A proline in a surface loop marks this site on the target, a DUF4469 domain-containing protein from Riemerella. The binder is a nanobody, numbered sequentially along its chain. All structures and binding changes here are computed, not measured.

Target: MSVFSITDKATGKADGTLTKGKNAEIKGTYIKIDGDNPKNGIVFKNLDNQNEVKLAKDSIVINEPSRVLILVPSDLEAGNYELSITTQSSKGSILLKEPRTETLNTPITIV

Starting nanobody: QVQLQESGGGLVQPGGSLRLSCSASGSISGILAMGWYRQALGKQRELVANIPASGITVYIDSVKGRFTISRDNAKNMVYLQMNSLKPEDTAVYFCNALKRPGSNSPSIDAYWGQGTQVTVSS

Computed backbone of the complex, before any changes:
């Protein structure tokens, strides 16, 4: 599992800035969010206060092995965040018993 | 570890200007972004402006057009020029830096200065 990029669909920029209430597109390999484990999903961790916001399932608009489109919550506090994706997806049709997490290596700035 | 030191705070009348400075020292190689947050009495700390090592400066809406963040990479300095100051801008202003702790770590650490008081009062 690997994340290549995240693009703000409001601005077209892939520099880590995301706009509240607008779509963001995540590209990668094996990033489809799948399985019944409650840890599966997308989490924004605020780098000021360490509070975590897990994205609601209906805010994951497209959910494919190479592409995930999300709606950034409109009430997310502006700030710098660490973004992570947790999933039980694998190369085959069989889900992992334990979920795996990929954390983006660049900060996300929400405005 | 990164050490951050702010300066330039003070008391100013509404409509006035201040320039905040932040110096970074220590293990400053690989800083991903620097910025300014502020905390008013009784409130949570909020982003003011962010300047990534690459990419575009960003501001929260309430300061856009009045505040300008800038960076001098040769001196490892970040500045916040604050114009047209309002009483609502009264807060402790904190310099922030974001860095990975090591080349094999996926996590991002945030570093903070001790803060500088800005008071906008008639």
């Amino acid at each position: 599992m690997s994340v290549f990029s995240i693009t703000d669909k409001a601005t077209g920029k892939a520099d880590g800035t995301l706009t509240k209430g607008k779509n963001a597109e995540i590209k990668g390999t094996y990033i489809k969010i799948d399985g019944d484990n409650p840890k599966n999903g997308i989490v924004f961790k605020n780098l000021d206060n360490q509070n975590e916001v897990k994205l609601a399932k209906d805010s994951i608009v497209i959910n494919e092995p190479s592409r995930v489109l999300i709606l950034v919550p409109s009430d997310l506090e502006a700030g710098n965040y660490e973004l992570s994706i947790t999933t039980q997806s694998s190369k085959g049709s069989i889900l992992l018993k334990e979920p795996r997490t990929e954390t983006l290596n660049t900060p996300i700035t929400i405005v | 570890q990164v050490q951050l030191q702010e300066s330039g705070g003070g008391l100013v009348q509404p409509g006035g200007s201040l320039r905040l400075s932040c110096s970074a020292s220590g293990s400053i190689s690989g800083i991903l972004a620097m910025g300014w947050y502020r905390q008013a009495l009784g409130k949570q700390r909020e982003l003011v402006a962010n300047i990534p090592a690459s990419g575009i400066t960003v501001y929260i809406d309430s300061v856009k057009g009045r505040f300008t963040i800038s960076r001098d990479n040769a001196k490892n300095m970040v500045y916040l020029q604050m114009n047209s100051l309002k009483p609502e801008d009264t807060a402790v202003y904190f310099c922030n830096a974001l860095k990975r702790p090591g080349s094999n770590s996926p996590s991002i650490d945030a570093y903070w200065g001790q803060g500088t008081q800005v008071t906008v009062s008639s």

That proline, the target's Pro107, meets Leu32 from the binder's CDR1 and Leu98 and Ile108 from its CDR3. Nearby, the target's Asn80 hydrogen-bonds to the binder's Tyr37 and Asn50, and its Asp48 forms a salt bridge with framework Arg45. Every swap is in the binder. Each variant is built on and compared with the reference, the best design so far, and its swaps are kept only if it improves on that design.

## Positions 34, 56 and 98

Is Met34Thr/Ile56Thr/Leu98Ala bad news for binding? Yes, predicted binding is far weaker, and the complex cannot be reliably modelled. Met34 has no lasting target contact and Ile56 only grazes the target's Lys13 and Asp15, but Leu98 rests against the target's Leu47, Asn80 and Pro107. Shortening it is the likeliest cause, though three simultaneous swaps leave that open.

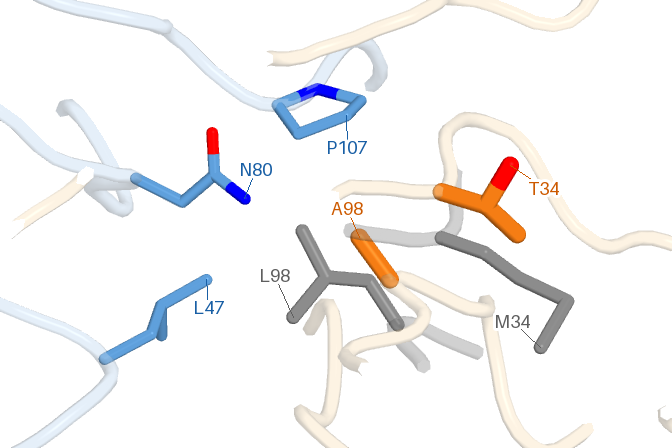
Leu98Ala and Met34Thr, with old side chains in gray, new ones in orange, and the target's Leu47, Asn80 and Pro107 in blue. These views use one predicted model apiece and draw its polar contacts as dashes; only those that persist from model to model count as bonds in the text.

## Position 32

Does Leu32Trp bind more tightly or more loosely than the reference? Far more loosely, by prediction, with no dependable binding position. Leucine lies against the target's Pro107. Tryptophan is also hydrophobic, but its rigid double ring may be too large for the space.

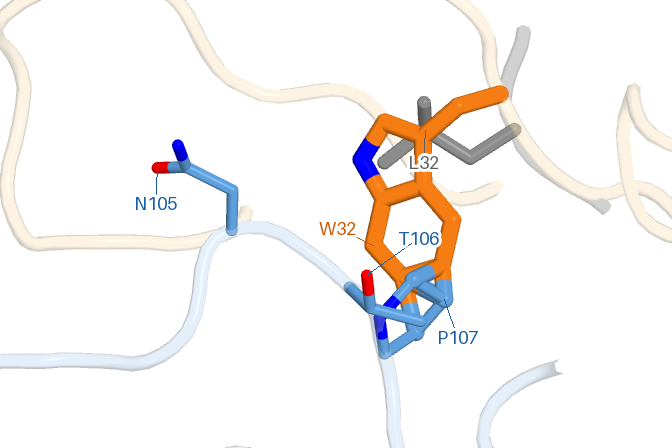
Leu32Trp beside the target's Asn105, Thr106 and Pro107.

## Positions 32, 56 and 58

Is Leu32Glu/Ile56Arg/Val58Ala a stronger binder? No, it is predicted to be much weaker, and its placement is uncertain. Glutamate brings a charge to the nonpolar contact with the target's Pro107, while alanine shortens a CDR2 side chain that touches the target's Thr17, Thr109 and Val111. Either could hurt, and the arginine's effect cannot be separated from theirs.

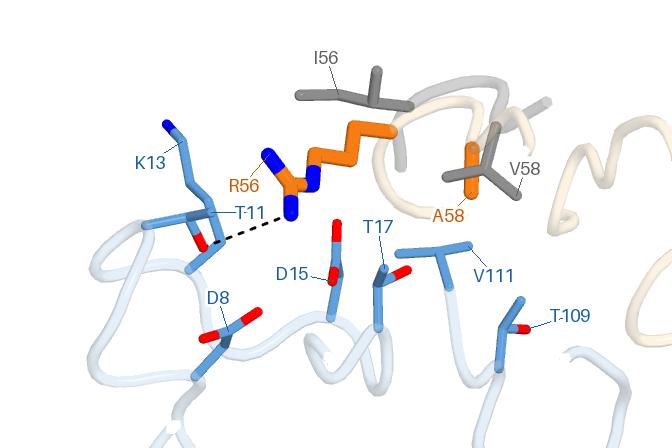
Ile56Arg and Val58Ala near the target's Lys13, Asp15, Thr17, Thr109 and Val111.

## Position 98

Does Leu98Val gain or lose affinity? It loses a great deal of predicted affinity, and no trustworthy complex emerges. Valine is a carbon shorter and branches nearer the backbone, so it probably cannot span the target's Leu47, Asn80 and Pro107 as leucine does. Hydrophobicity alone seems insufficient.

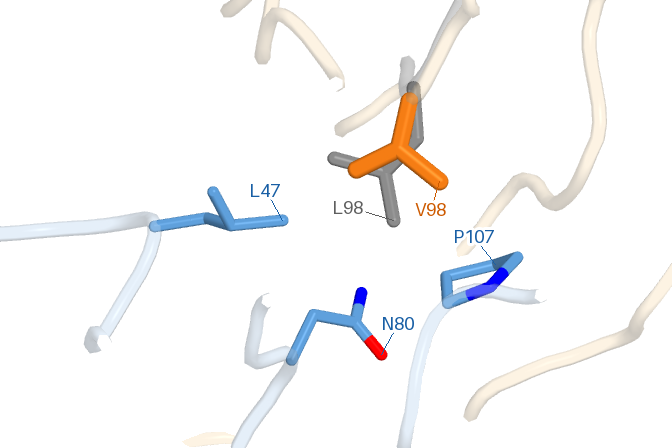
Leu98Val with the target's Leu47, Asn80 and Pro107.

## Positions 50, 56 and 108

How does Asn50His/Ile56Ser/Ile108Tyr change affinity? It probably lowers it sharply, leaving the docking unresolved. Asn50 hydrogen-bonds to the target's Asn80 and Thr109, a geometry histidine may not reproduce. Ile108 sits against the target's Leu47, Thr106 and Pro107, where tyrosine adds bulk. No single swap can be blamed.

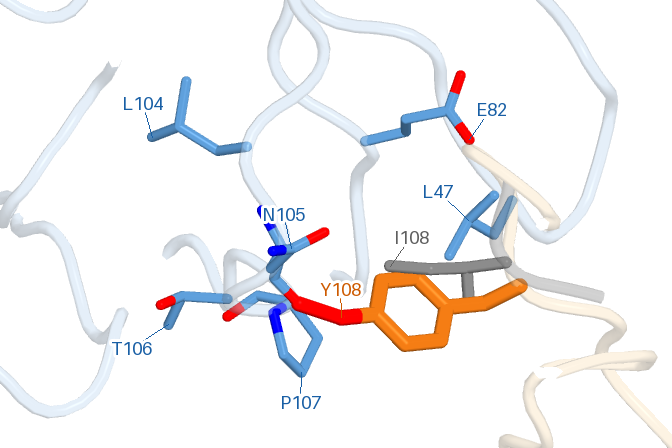
Ile108Tyr among the target's Leu47, Glu82 and Leu104 to Pro107.

## Position 100

Is Arg100Lys bad news for binding? No, the prediction is good news. In CDR3, arginine leans on the target's Asn105 and hydrogen-bonds to its backbone, whereas lysine bonds to its side chain. The charge is unchanged, so the smaller amine may simply fit better. Lys100 joins the reference.

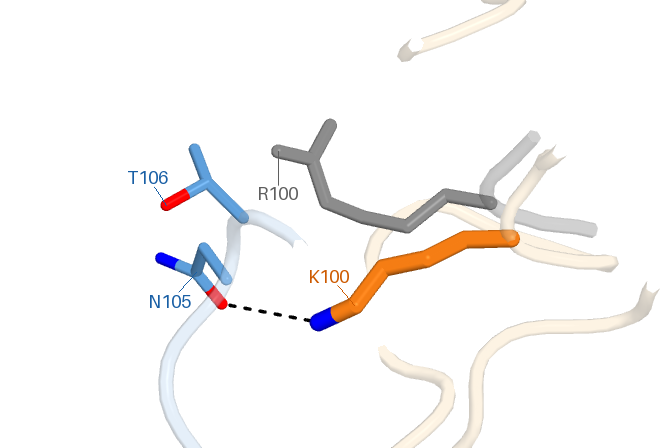
Arg100Lys beside the target's Asn105 and Thr106.

## Position 108

Does Ile108Ala bind more tightly or more loosely? Much more loosely in the model, which finds no convincing complex. Isoleucine contacts the target's Leu47 and Pro107 while its backbone hydrogen-bonds to the target's Glu82. Alanine could still make that bond, so the loss probably reflects missing hydrophobic bulk.

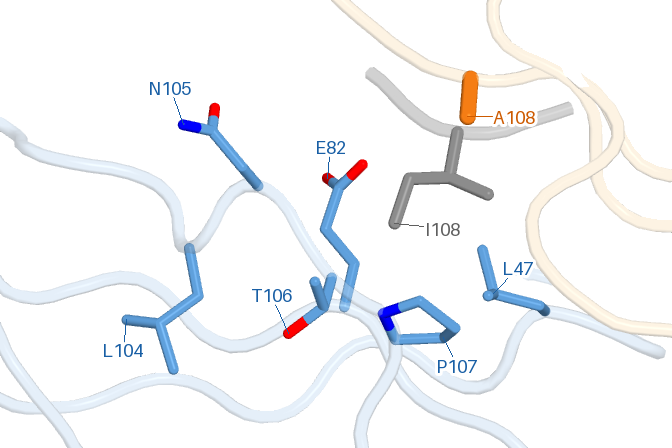
Ile108Ala, laid onto the earlier design's pose, with the target's Leu47, Glu82 and Pro107.

## Position 98 again

Is Leu98Phe a stronger binder? No, it is expected to be far weaker and cannot be placed reliably. A flat ring may crowd the target's Leu47, Asn80 and Pro107. With smaller valine also faring badly, this spot appears to select for leucine's size and shape.

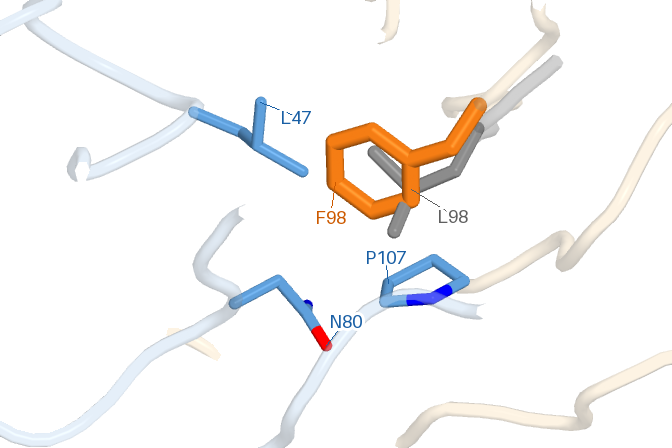
Leu98Phe with the target's Leu47, Asn80 and Pro107.

## Positions 96, 98 and 106

Does Asn96Ser/Leu98Gly/Pro106Gln gain or lose affinity? Computed affinity drops steeply, and the binding position becomes unclear. Asn96 only brushes the target's Asn80, and Pro106 its Glu82 and Thr103. Removing the Leu98 side chain could explain the result, although losing proline may also loosen CDR3.

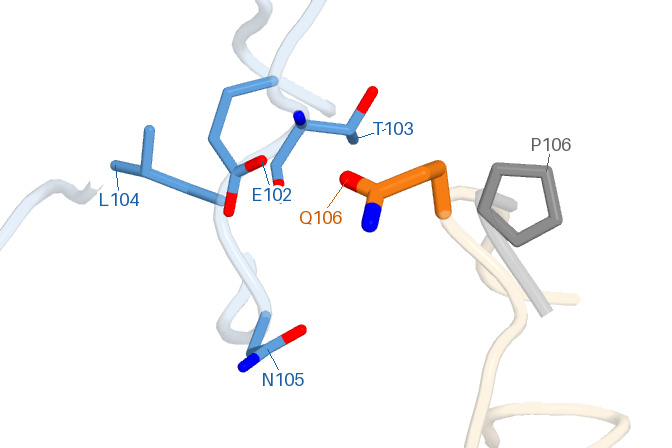
Pro106Gln, laid onto the earlier design's pose, near the target's Glu102 to Asn105.

## Position 52

How does Pro52Leu change affinity? It probably raises it. This CDR2 proline has no sustained target contact, while leucine reaches the target's Gly16. Glycine leaves its backbone exposed, and covering it plausibly outweighs the contact that the binder's Val58 loses with the target's Thr17. Leu52 is carried forward.

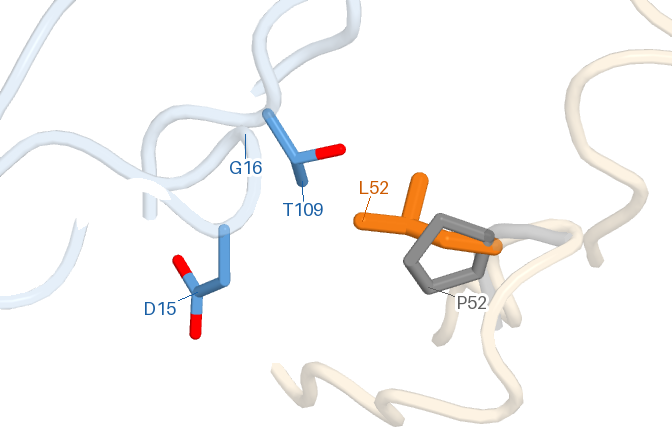
Pro52Leu near the target's Asp15, Gly16 and Thr109.

## Positions 96, 98 and 108

Is Asn96Ile/Leu98Gly/Ile108Met bad news for binding? Yes, very bad by prediction, with no credible docking. Both CDR3 side chains resting on the target's Leu47 and Pro107 change together. Flexible methionine and a new isoleucine apparently cannot make up for the missing leucine, though their own effects are unknown.

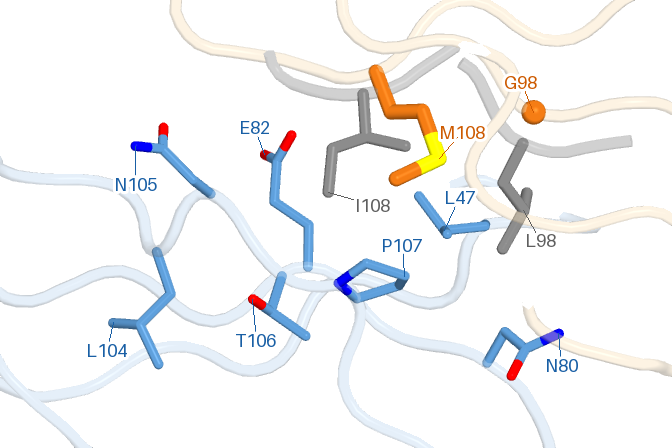
Ile108Met and Leu98Gly with the target's Leu47, Asn80, Glu82 and Pro107.

## Position 107

Does Ser107His bind more tightly or more loosely? Neither: it is predicted to bind about as well. This CDR3 serine skims the target's Glu82, while histidine lies against it and forms a hydrogen bond. However, the binder's Ile108 loses touch with the target's Thr106, and an exposed bond may offer little over bonding to water. The reference stands.

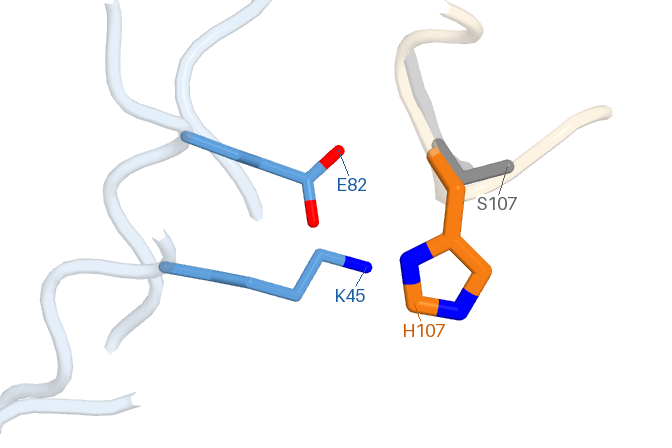
Ser107His beside the target's Lys45 and Glu82.

## Position 56

Is Ile56Ala a stronger binder? No, the model finds it equivalent. Alanine settles against the target's Asp15, which isoleucine only grazes. The binder's Leu52 also reaches Asp15 and Val58 regains the target's Thr17, but Ile108 loses the target's Thr106. Bulk seems dispensable at position 56, and the reference is unchanged.

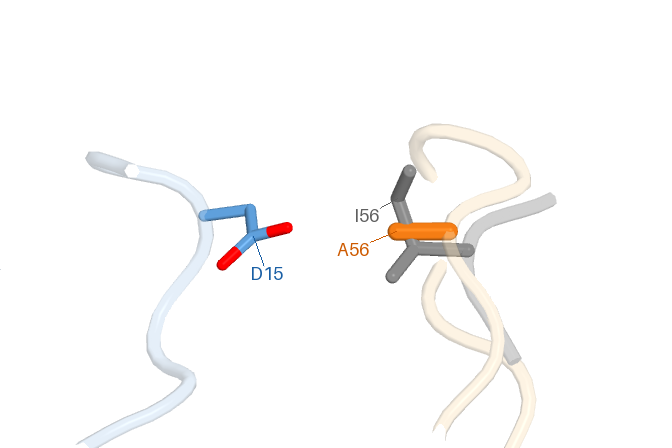
Ile56Ala beside the target's Asp15.

## Positions 56, 57 and 107

Does Ile56Ala/Thr57Arg/Ser107His gain or lose affinity? It gains predicted affinity. Ala56 meets the target's Asp15, and the binder's Ser54 now rests on that residue and hydrogen-bonds to its backbone. His107 only brushes the target's Lys45 and Glu82, and Arg57, like threonine before it, makes no lasting contact. The binder's Tyr37 loses its bond to the backbone of the target's Asn80, and Ile108 leaves the target's Thr106.

Ile56Ala and Ser107His are each neutral alone, so the gain may come from arginine or from the combination, perhaps through a better seated CDR2. All three swaps enter the reference.

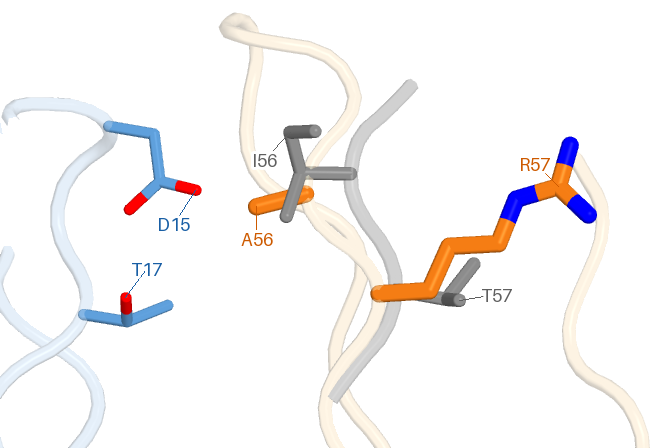
Ile56Ala and Thr57Arg near the target's Asp15 and Thr17.

## Positions 52, 54 and 108

How does Leu52Tyr/Ser54Lys/Ile108Tyr change affinity? It probably lowers it. Tyr52 keeps leucine's contacts with the target's Gly16 and Pro107 and adds hydrogen bonds to both and to Thr109. Tyr108 adds bonds to the backbone of the target's Leu104, Asn105 and Thr106. Lys54, however, loses serine's hold on the target's Asp15, despite its complementary charge. That loss, or the cost of burying polar groups, may outweigh the additions. More contacts do not guarantee a better design.

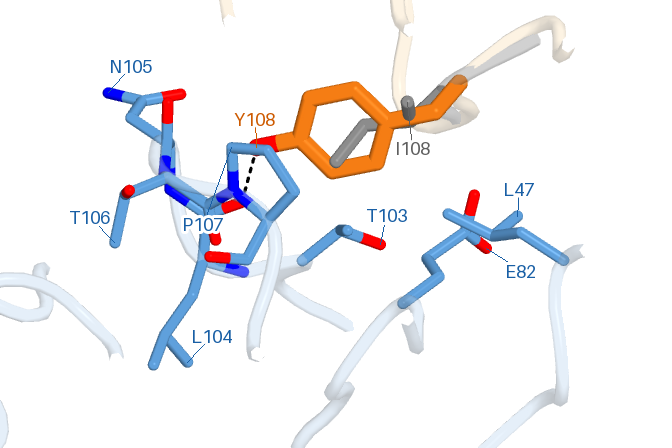
Ile108Tyr with the target's Leu47, Glu82 and Thr103 to Pro107.

## Positions 52, 59 and 96

Is Leu52Val/Tyr59Trp/Asn96Ser bad news for binding? Yes, predicted binding is far weaker. Valine gives up leucine's contacts with the target's Gly16 and Pro107, and Ser54 lets go of the target's Asp15. Trp59 merely grazes the target's Val111, as tyrosine does, and Ser96 loses a faint contact with the target's Asn80. Lost reach at position 52 is a plausible cause, but it is not isolated.

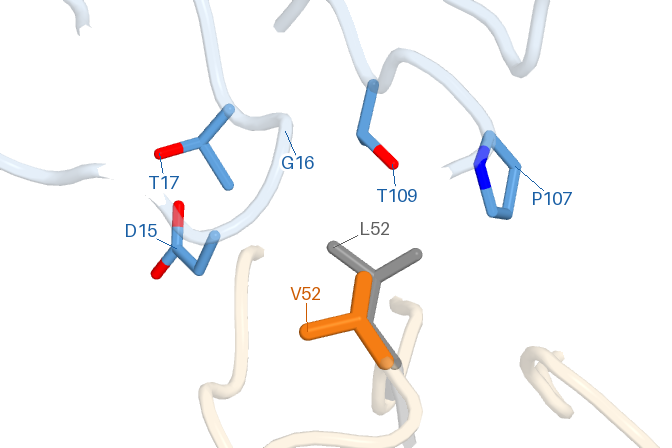
Leu52Val near the target's Asp15, Gly16, Pro107 and Thr109.

## What this target wants

The best design carries Pro52Leu/Ile56Ala/Thr57Arg/Arg100Lys/Ser107His. It is predicted to bind far better than the starting nanobody, with a confidently modelled interface.

Its sequence: QVQLQESGGGLVQPGGSLRLSCSASGSISGILAMGWYRQALGKQRELVANILASGARVYIDSVKGRFTISRDNAKNMVYLQMNSLKPEDTAVYFCNALKKPGSNSPHIDAYWGQGTQVTVSS

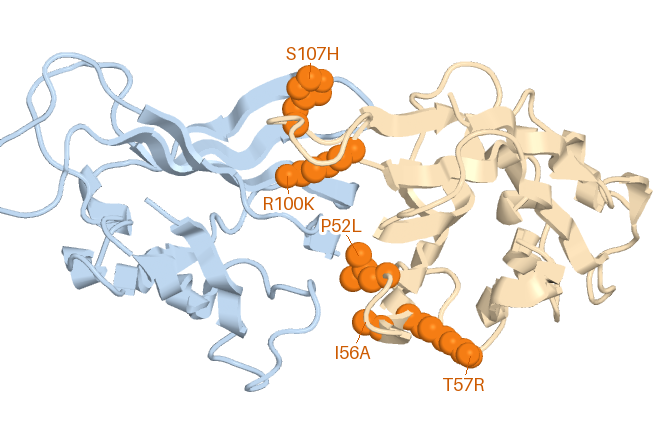
The whole final complex, with the target in pale blue, the binder in pale orange, and side chains that differ from the start as orange spheres.

The predictions favor medium-sized aliphatic side chains around the target's Pro107: leucine at binder positions 32, 52 and 98, and isoleucine at 108. Leu98 and Ile108 also cover the target's Leu47, and Leu52 reaches its Gly16.

Around this core, they favor lysine at 100 facing the target's Asn105, and small Ser54 and Ala56 beside its Asp15, with Ala56, Arg57 and His107 supported only as a set. The binder's Tyr37 and Asn50 bond to the target's Asn80, Arg45 pairs with its Asp48, and Val58 meets its Thr109 and Val111. These contacts persist, but none is tested alone.

The predictions argue against shrinking Leu98 or Ile108, placing large rings at 32 or 98, and adding hydrogen bonds at the expense of an existing close fit.